Changing a minibinder against an HPr family protein, residue by residue

The target is an HPr family phosphocarrier protein from Tessaracoccus, possibly a single domain of the full protein. Its binding site spans two helical stretches and the neighboring loops, mixing hydrophobic, polar and positively charged side chains.

Target sequence: MLPKLGAVGEQPPAATQQVSAQDGEASAEAVLVNETGLHARPAALFVAEARKFDADVQVSNGVIGPVSSTSSIGLATLNARKGDTLHLIGTGPEARQAVDALAAFIVGGFGE

Starting binder, 64 residues long: SAYYLAKLDEYFLEAFNIVMAGDYDEKEFWKEYNKKIDKLPVEMNRYKRLFVSMMKEIIEEEKQ

Folding the sequences together gives this model.
Amino acid sequence: MLPKLGAVGEQPPAATQQVSAQDGEASAEAVLVNETGLHARPAALFVAEARKFDADVQVSNGVIGPVSSTSSIGLATLNARKGDTLHLIGTGPEARQAVDALAAFIVGGFGE
Amino acid sequence: SAYYLAKLDEYFLEAFNIVMAGDYDEKEFWKEYNKKIDKLPVEMNRYKRLFVSMMKEIIEEEKQ
Repeated sequence: MLPKLGAVGEQPPAATQQVSAQDGEASAEAVLVNETGLHARPAALFVAEARKFDADVQVSNGVIGPVSSTSSIGLATLNARKGDTLHLIGTGPEARQAVDALAAFIVGGFGE
Repeated sequence: SAYYLAKLDEYFLEAFNIVMAGDYDEKEFWKEYNKKIDKLPVEMNRYKRLFVSMMKEIIEEEKQ
């Protein structure tokens, strides 16, 4: 049930509140912390992590993208480097879990 | 060519898993990896080289 903040409708498709697990879109941001950024090995590790979730996650660096979180060459084309912010937008049954886990994975340096 | 790019990515990730597991002979690895990607059309050669370059970097980092 959506909070009642003076609105009668309950579904603001562009609202700032998160949509829980139902057909909603989930998003997260994370700053790259590793020295090599999102290059060959981090990209492959990221794809492997993304495949654990039943969700479609698109990734951009704010300038290039979006690309699929399961495309190794797509991720490499972002040319994302240490200090860049990655924007994750997920849809699907596990979208919230996926974007949160992937953001943590980025901030944690891709499990390295 | 979206089909062939997906095949290259699939082969790359399979090869990546072998490298990260660490139980492989490097000479045999390259023989088998090149054998798989060489079957793809010549129009994919630029992408084959990109994936090979990425794999070389990963293997070199694992030796350190």

The binder faces this site with helices 1 and 3. All structures and outcomes here are model predictions rather than experimental measurements. Each step makes one change to the reference, meaning the best binder so far, and only an improvement is carried forward.

How is binding affected by Asp9→Ala in helix 1? Prediction: very negatively. Asp9 hydrogen-bonds to the side chain and backbone of target Ser72. Alanine's methyl group cannot do this, and the variant has no reliable placement on the target, which suggests a lost polar anchor.

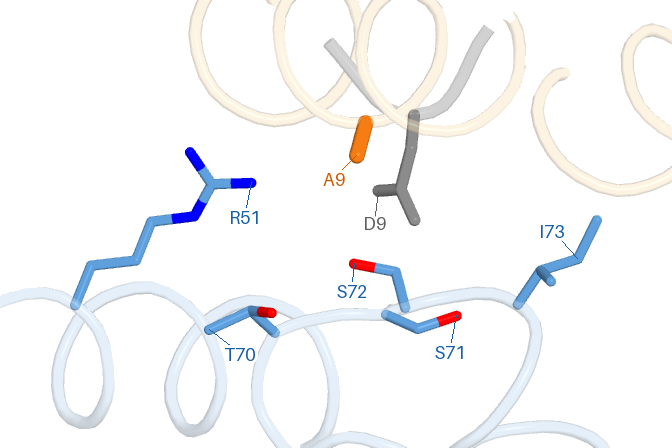
Asp9→Ala, with the old side chain gray, the new one orange, and target residues including Ser71, Ser72 and Ile73 blue. Throughout, dashed lines are the polar contacts of just the one model drawn; the description keeps to bonds found in a majority of the models.

Would Leu13→Val in helix 1 loosen the binder's hold? Prediction: yes, it likely would. Leucine rests against target Ala44, whereas valine meets target Val47 and Arg51. This exchange of neighbors does not by itself explain the decline.

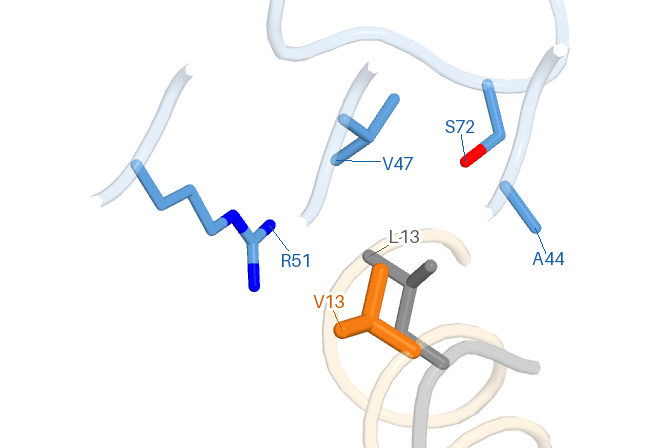
Leu13→Val beside target Ala44, Val47 and Arg51.

Briefly, what does Phe16→Ile in helix 1 do to binding? Prediction: it impairs it. The ring lies against target Arg41, Ala44 and Leu45, while the isoleucine variant finds no convincing position. A smaller, branched side chain may cover this patch poorly.

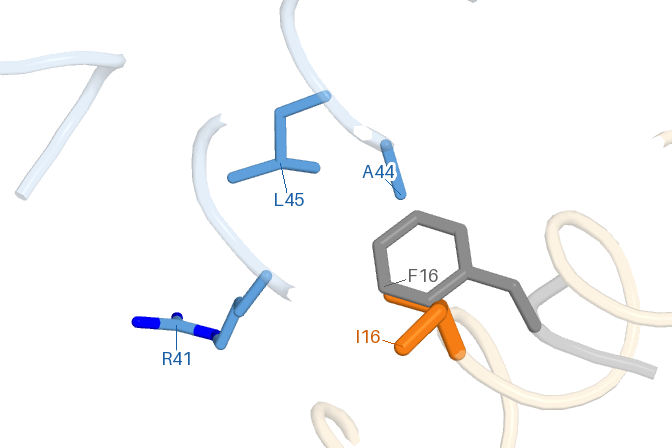
Phe16→Ile beside target Arg41, Ala44 and Leu45.

How does Met20→Glu in helix 1 change binding? Prediction: it boosts it greatly. Methionine only grazes target Arg41, but glutamate's negative charge lets it form a salt bridge there. Elsewhere, binder Leu5 and Leu8 settle against target Ile73, and binder Asp9 trades a hydrogen bond with target Ser72 for one with Ser71. Binder Leu13 and Phe51 ease away from the surface. The Glu20 design becomes the reference.

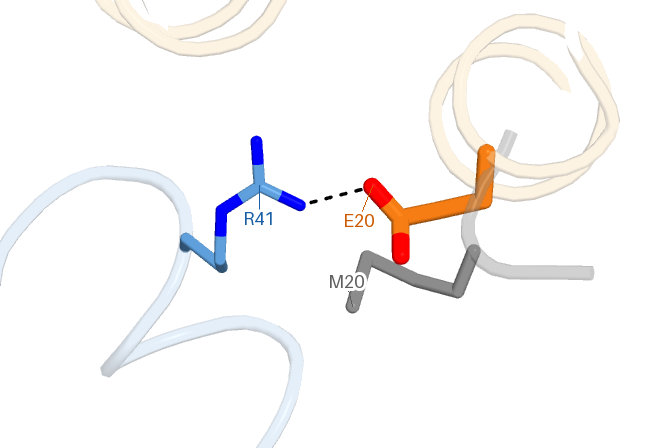
Met20→Glu beside target Arg41.

How is binding affected by Phe51→Val in helix 3? Prediction: it isn't, really. Valine nestles against target Ile73, which phenylalanine only brushes, but the closer contact brings no evident advantage. Phe51 stays.

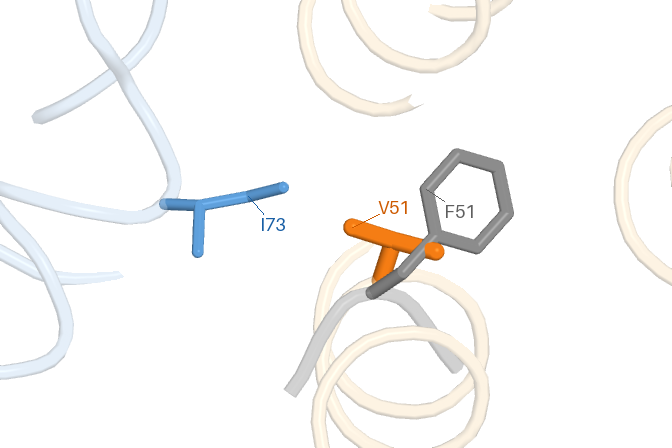
Phe51→Val beside target Ile73.

Would Glu61→Asp in helix 3 compromise the hold? Prediction: yes, severely. In the reference, Glu61 forms a salt bridge with target Arg41. Aspartate keeps the charge but makes no lasting contact, probably because it is one methylene group shorter.

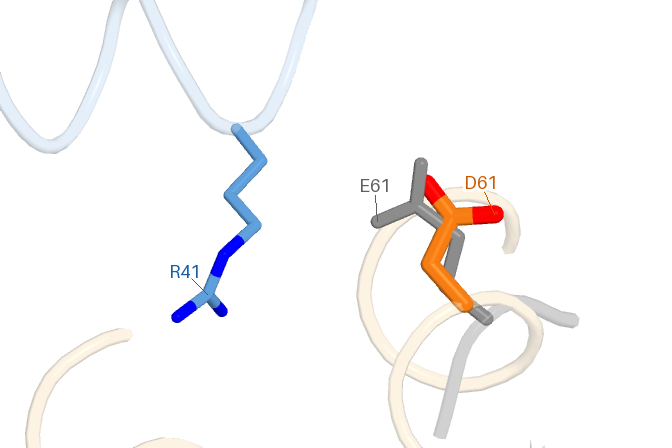
Glu61→Asp beside target Arg41.

In short, what does Glu57→Lys in helix 3 mean for binding? Prediction: it impairs it badly. Glutamate hydrogen-bonds to target His39 and leans on Ala40, and lysine maintains neither contact. Binder Leu5 and Leu8 also leave target Ile73, so the cost may partly reflect a wider shift.

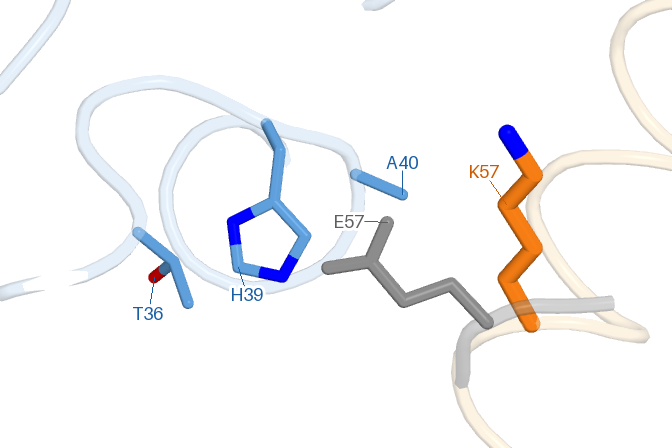
Glu57→Lys beside target Thr36, His39 and Ala40.

How does Phe51→Trp change binding? Prediction: it leaves it about as is. The larger ring turns a glancing touch on target Ile73 into packing, as valine does. This position seems tolerant of hydrophobic side chains of quite different sizes, and the reference keeps Phe51.

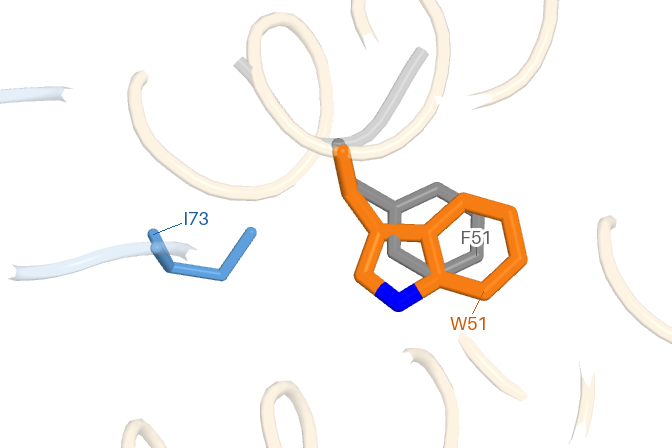
Phe51→Trp beside target Ile73.

How is binding affected by Glu62→Trp in helix 3? Prediction: hardly at all. Glutamate's salt bridge to target Arg41 disappears, and tryptophan puts no stable contact in its place. Apparently the bridges to this arginine are not equally valuable. Glu62 stays.

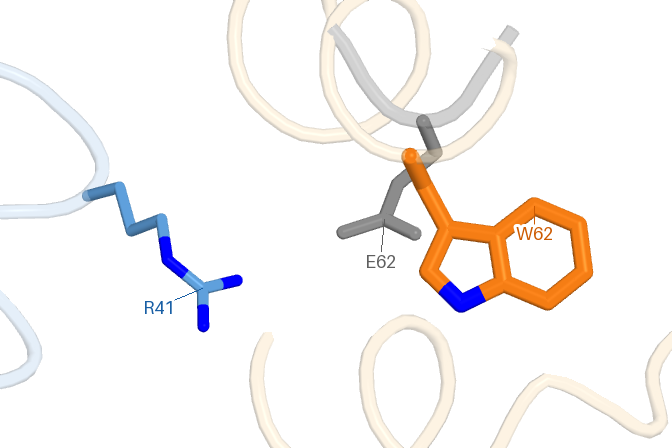
Glu62→Trp beside target Arg41.

Would Met54→Leu in helix 3 weaken the grip? Prediction: yes, by a lot. Methionine fits against target His39, Ala40 and Ala76, spanning both stretches of the site. Leucine keeps Ala40 but exchanges the others for Ile73. Both residues are hydrophobic, so methionine's flexible, unbranched shape is probably what matters.

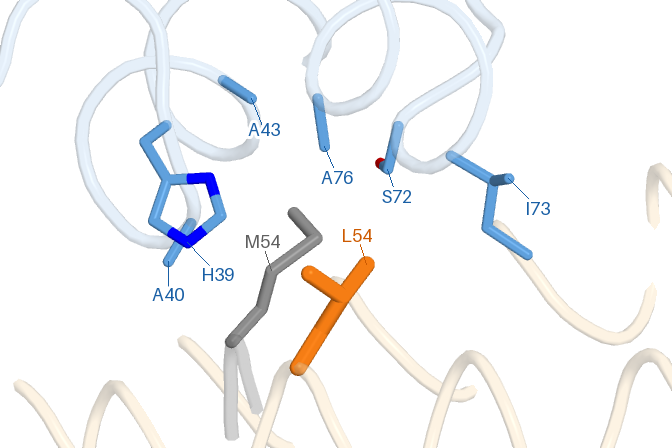
Met54→Leu among target His39, Ala40, Ile73 and Ala76.

Briefly, what does Glu57→Asp do to binding? Prediction: it impairs it sharply. The hydrogen bond to target His39 fades to a faint touch, and the packing against Ala40 goes. In this reference, a negative charge with less reach appears insufficient.

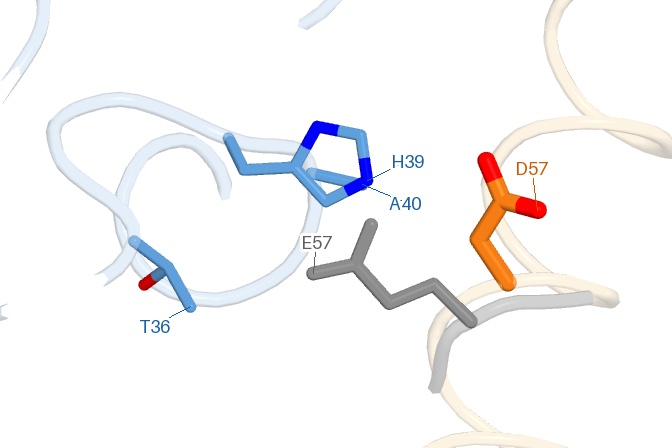
Glu57→Asp beside target Thr36, His39 and Ala40.

How does Arg46→His in helix 3 change binding? Prediction: it leaves it much the same. Arginine only skims target Thr77 and histidine has no consistent partner, so there is presumably little to lose. Arg46 stays.

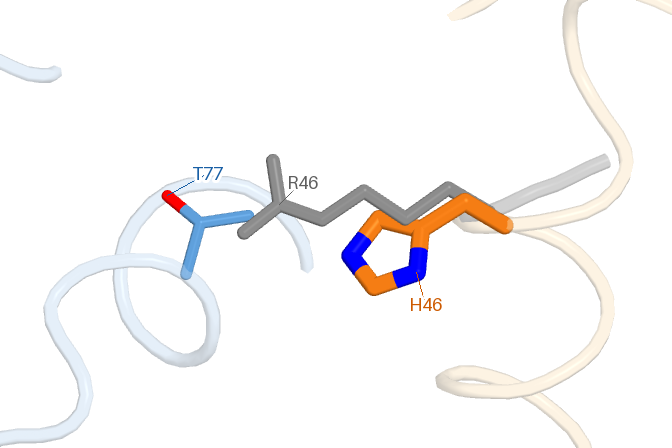
Arg46→His beside target Thr77.

How is binding affected by Phe12→Asp in helix 1? Prediction: very negatively. The ring presses against target Ser72 and Ile73, while aspartate scarcely reaches Ile73. Binder Asp9 loses its bond to the target's Ser72 backbone and picks up Thr70, and binder Leu5 and Leu8 lose their packing. The ring likely helps seat this part of the helix in a way that a small, charged group cannot.

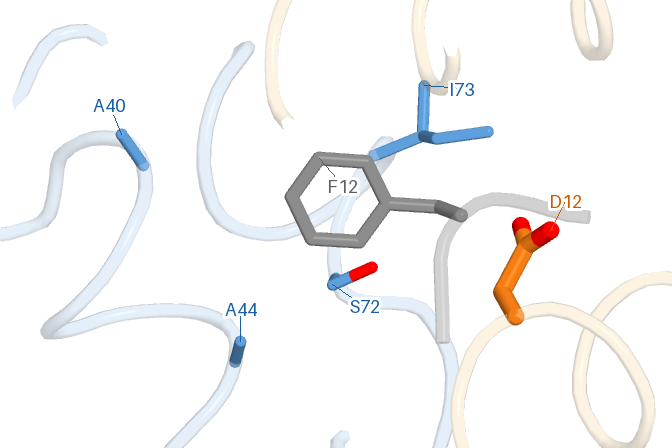
Phe12→Asp among target Ala40, Ala44, Ser72 and Ile73.

Would Glu20→Ala compromise the hold? Prediction: yes, greatly. Alanine has neither the charge nor the length to bridge to target Arg41, and the contacts that arrive with Glu20 at binder positions 5, 8 and 9 vanish too. This supports the salt bridge as the source of the earlier gain, since merely being rid of methionine is not enough.

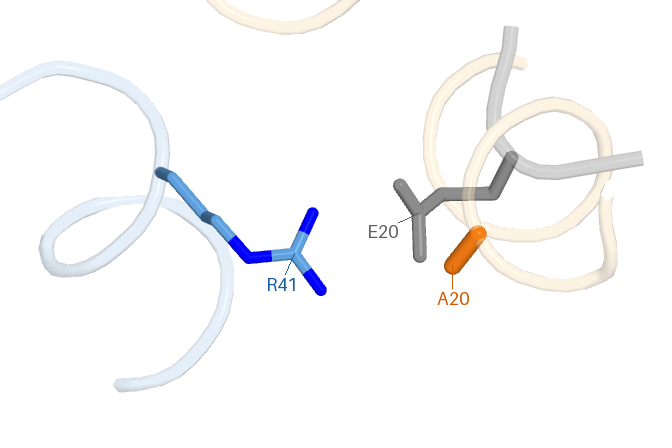
Glu20→Ala beside target Arg41.

In short, what does Asp9→Trp mean for binding? Prediction: it impairs it severely. Asp9 now hydrogen-bonds to target Ser71 and the backbone of Ser72 and Ile73, at the start of a helix, where a small carboxylate is often welcome. With bulky tryptophan, as with alanine, no dependable binding arrangement emerges.

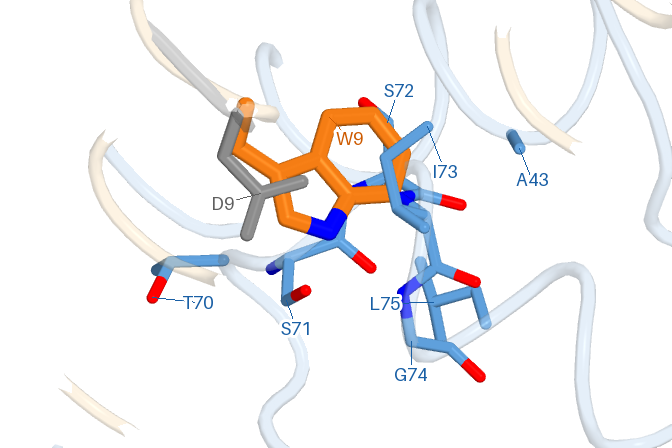
Asp9→Trp, with the variant overlaid on the reference's pose, near target Ser71, Ser72 and Ile73.

How does Glu57→Ser change binding? Prediction: it erodes it heavily. Serine gives up the hydrogen bond to target His39 and only brushes Ala40. As with lysine and aspartate here, binder Leu5 and Leu8 come off target Ile73, suggesting that this reference relies on Glu57 for its seating.

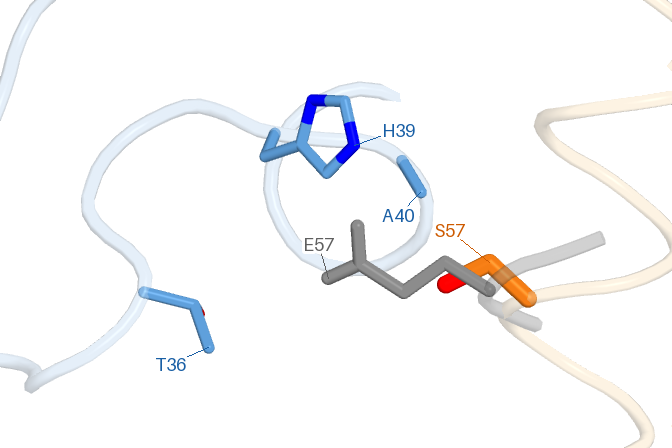
Glu57→Ser beside target Thr36, His39 and Ala40.

How is binding affected by Leu8→Ala in helix 1? Prediction: strongly for the worse. Leucine covers part of target Ile73, but alanine makes no persistent contact. Binder Leu5 and Asp9 also stop packing there, and binder Met54 leaves target Ala76. Leucine's bulk seems to support a whole cluster.

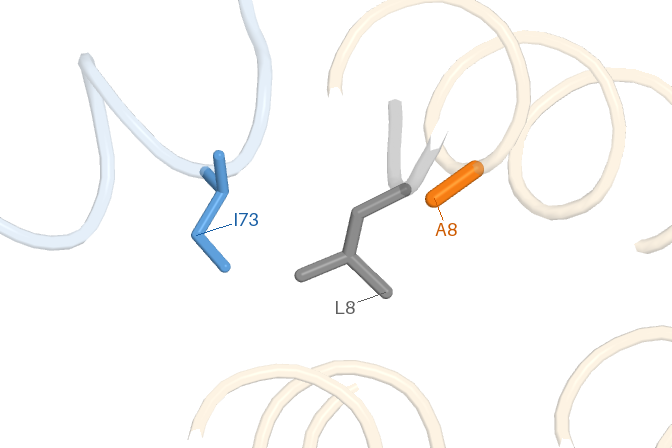
Leu8→Ala beside target Ile73.

Would Leu13→Asp loosen the hold? Prediction: unlikely; the hold would probably tighten. In the reference, leucine only skirts target Ala44, Val47, Arg51 and Ser72. Aspartate forms a salt bridge with Arg51, a charge pairing unavailable to valine and the likely reason for the gain. The design with Asp13 and Glu20 becomes the reference.

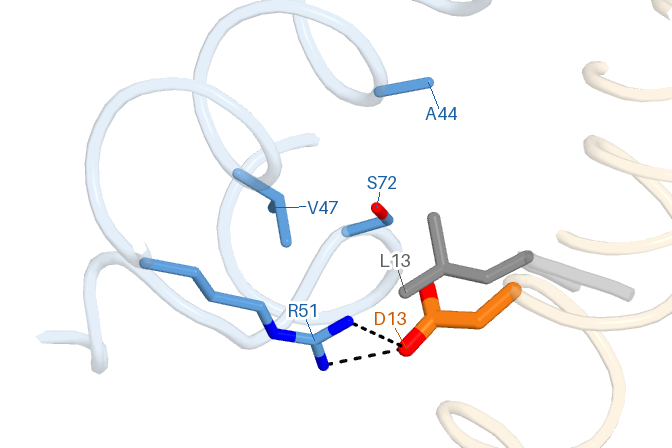
Leu13→Asp beside target Ala44, Val47 and Arg51.

Briefly, what does Glu57→Ser do to binding in this new reference? Prediction: it has no real effect. Serine again loses the bond to target His39 and only brushes Ala40, yet binder Leu5 and Leu8 now stay on target Ile73. The two references differ only at position 13, so the Asp13 bridge plausibly steadies the binder enough to absorb the loss. Glu57 stays.

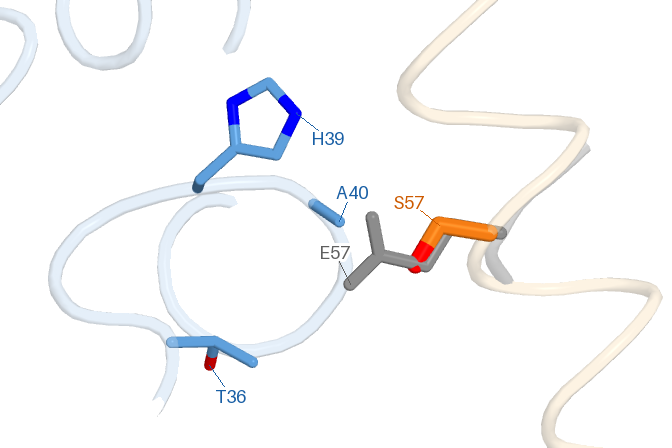
Glu57→Ser in the Asp13 design, beside target Thr36, His39 and Ala40.

The best design overall carries Met20→Glu and Leu13→Asp. It is predicted to be far better than the start, and its interface is modelled with confidence.

Final sequence: SAYYLAKLDEYFDEAFNIVEAGDYDEKEFWKEYNKKIDKLPVEMNRYKRLFVSMMKEIIEEEKQ

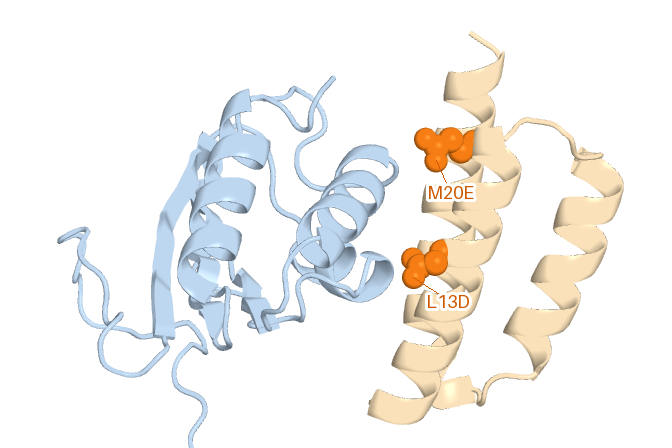
The final complex, with the target pale blue, the binder pale orange, and the changed side chains Asp13 and Glu20 as orange spheres.

For this target, the predictions favor a hydrophobic core flanked by well-placed acidic side chains. On the binder, that means Asp9 at the target's Ser71 to Ile73 segment, Asp13 facing target Arg51, and the longer glutamate at positions 20 and 61, near target Arg41. Binder Glu57, facing target His39, is also favored, although serine can stand in once Asp13 is present.

In the core, they favor binder Leu8 and Phe12 against target Ile73, an aromatic Phe16 over target Ala44, and a flexible Met54 between target His39, Ala40 and Ala76. Binder positions 46, 51 and 62 tolerate the replacements tried. The changes to avoid, by these predictions, are replacing Asp9, shortening Glu20 or Glu61, and making the core side chains smaller, more branched or charged.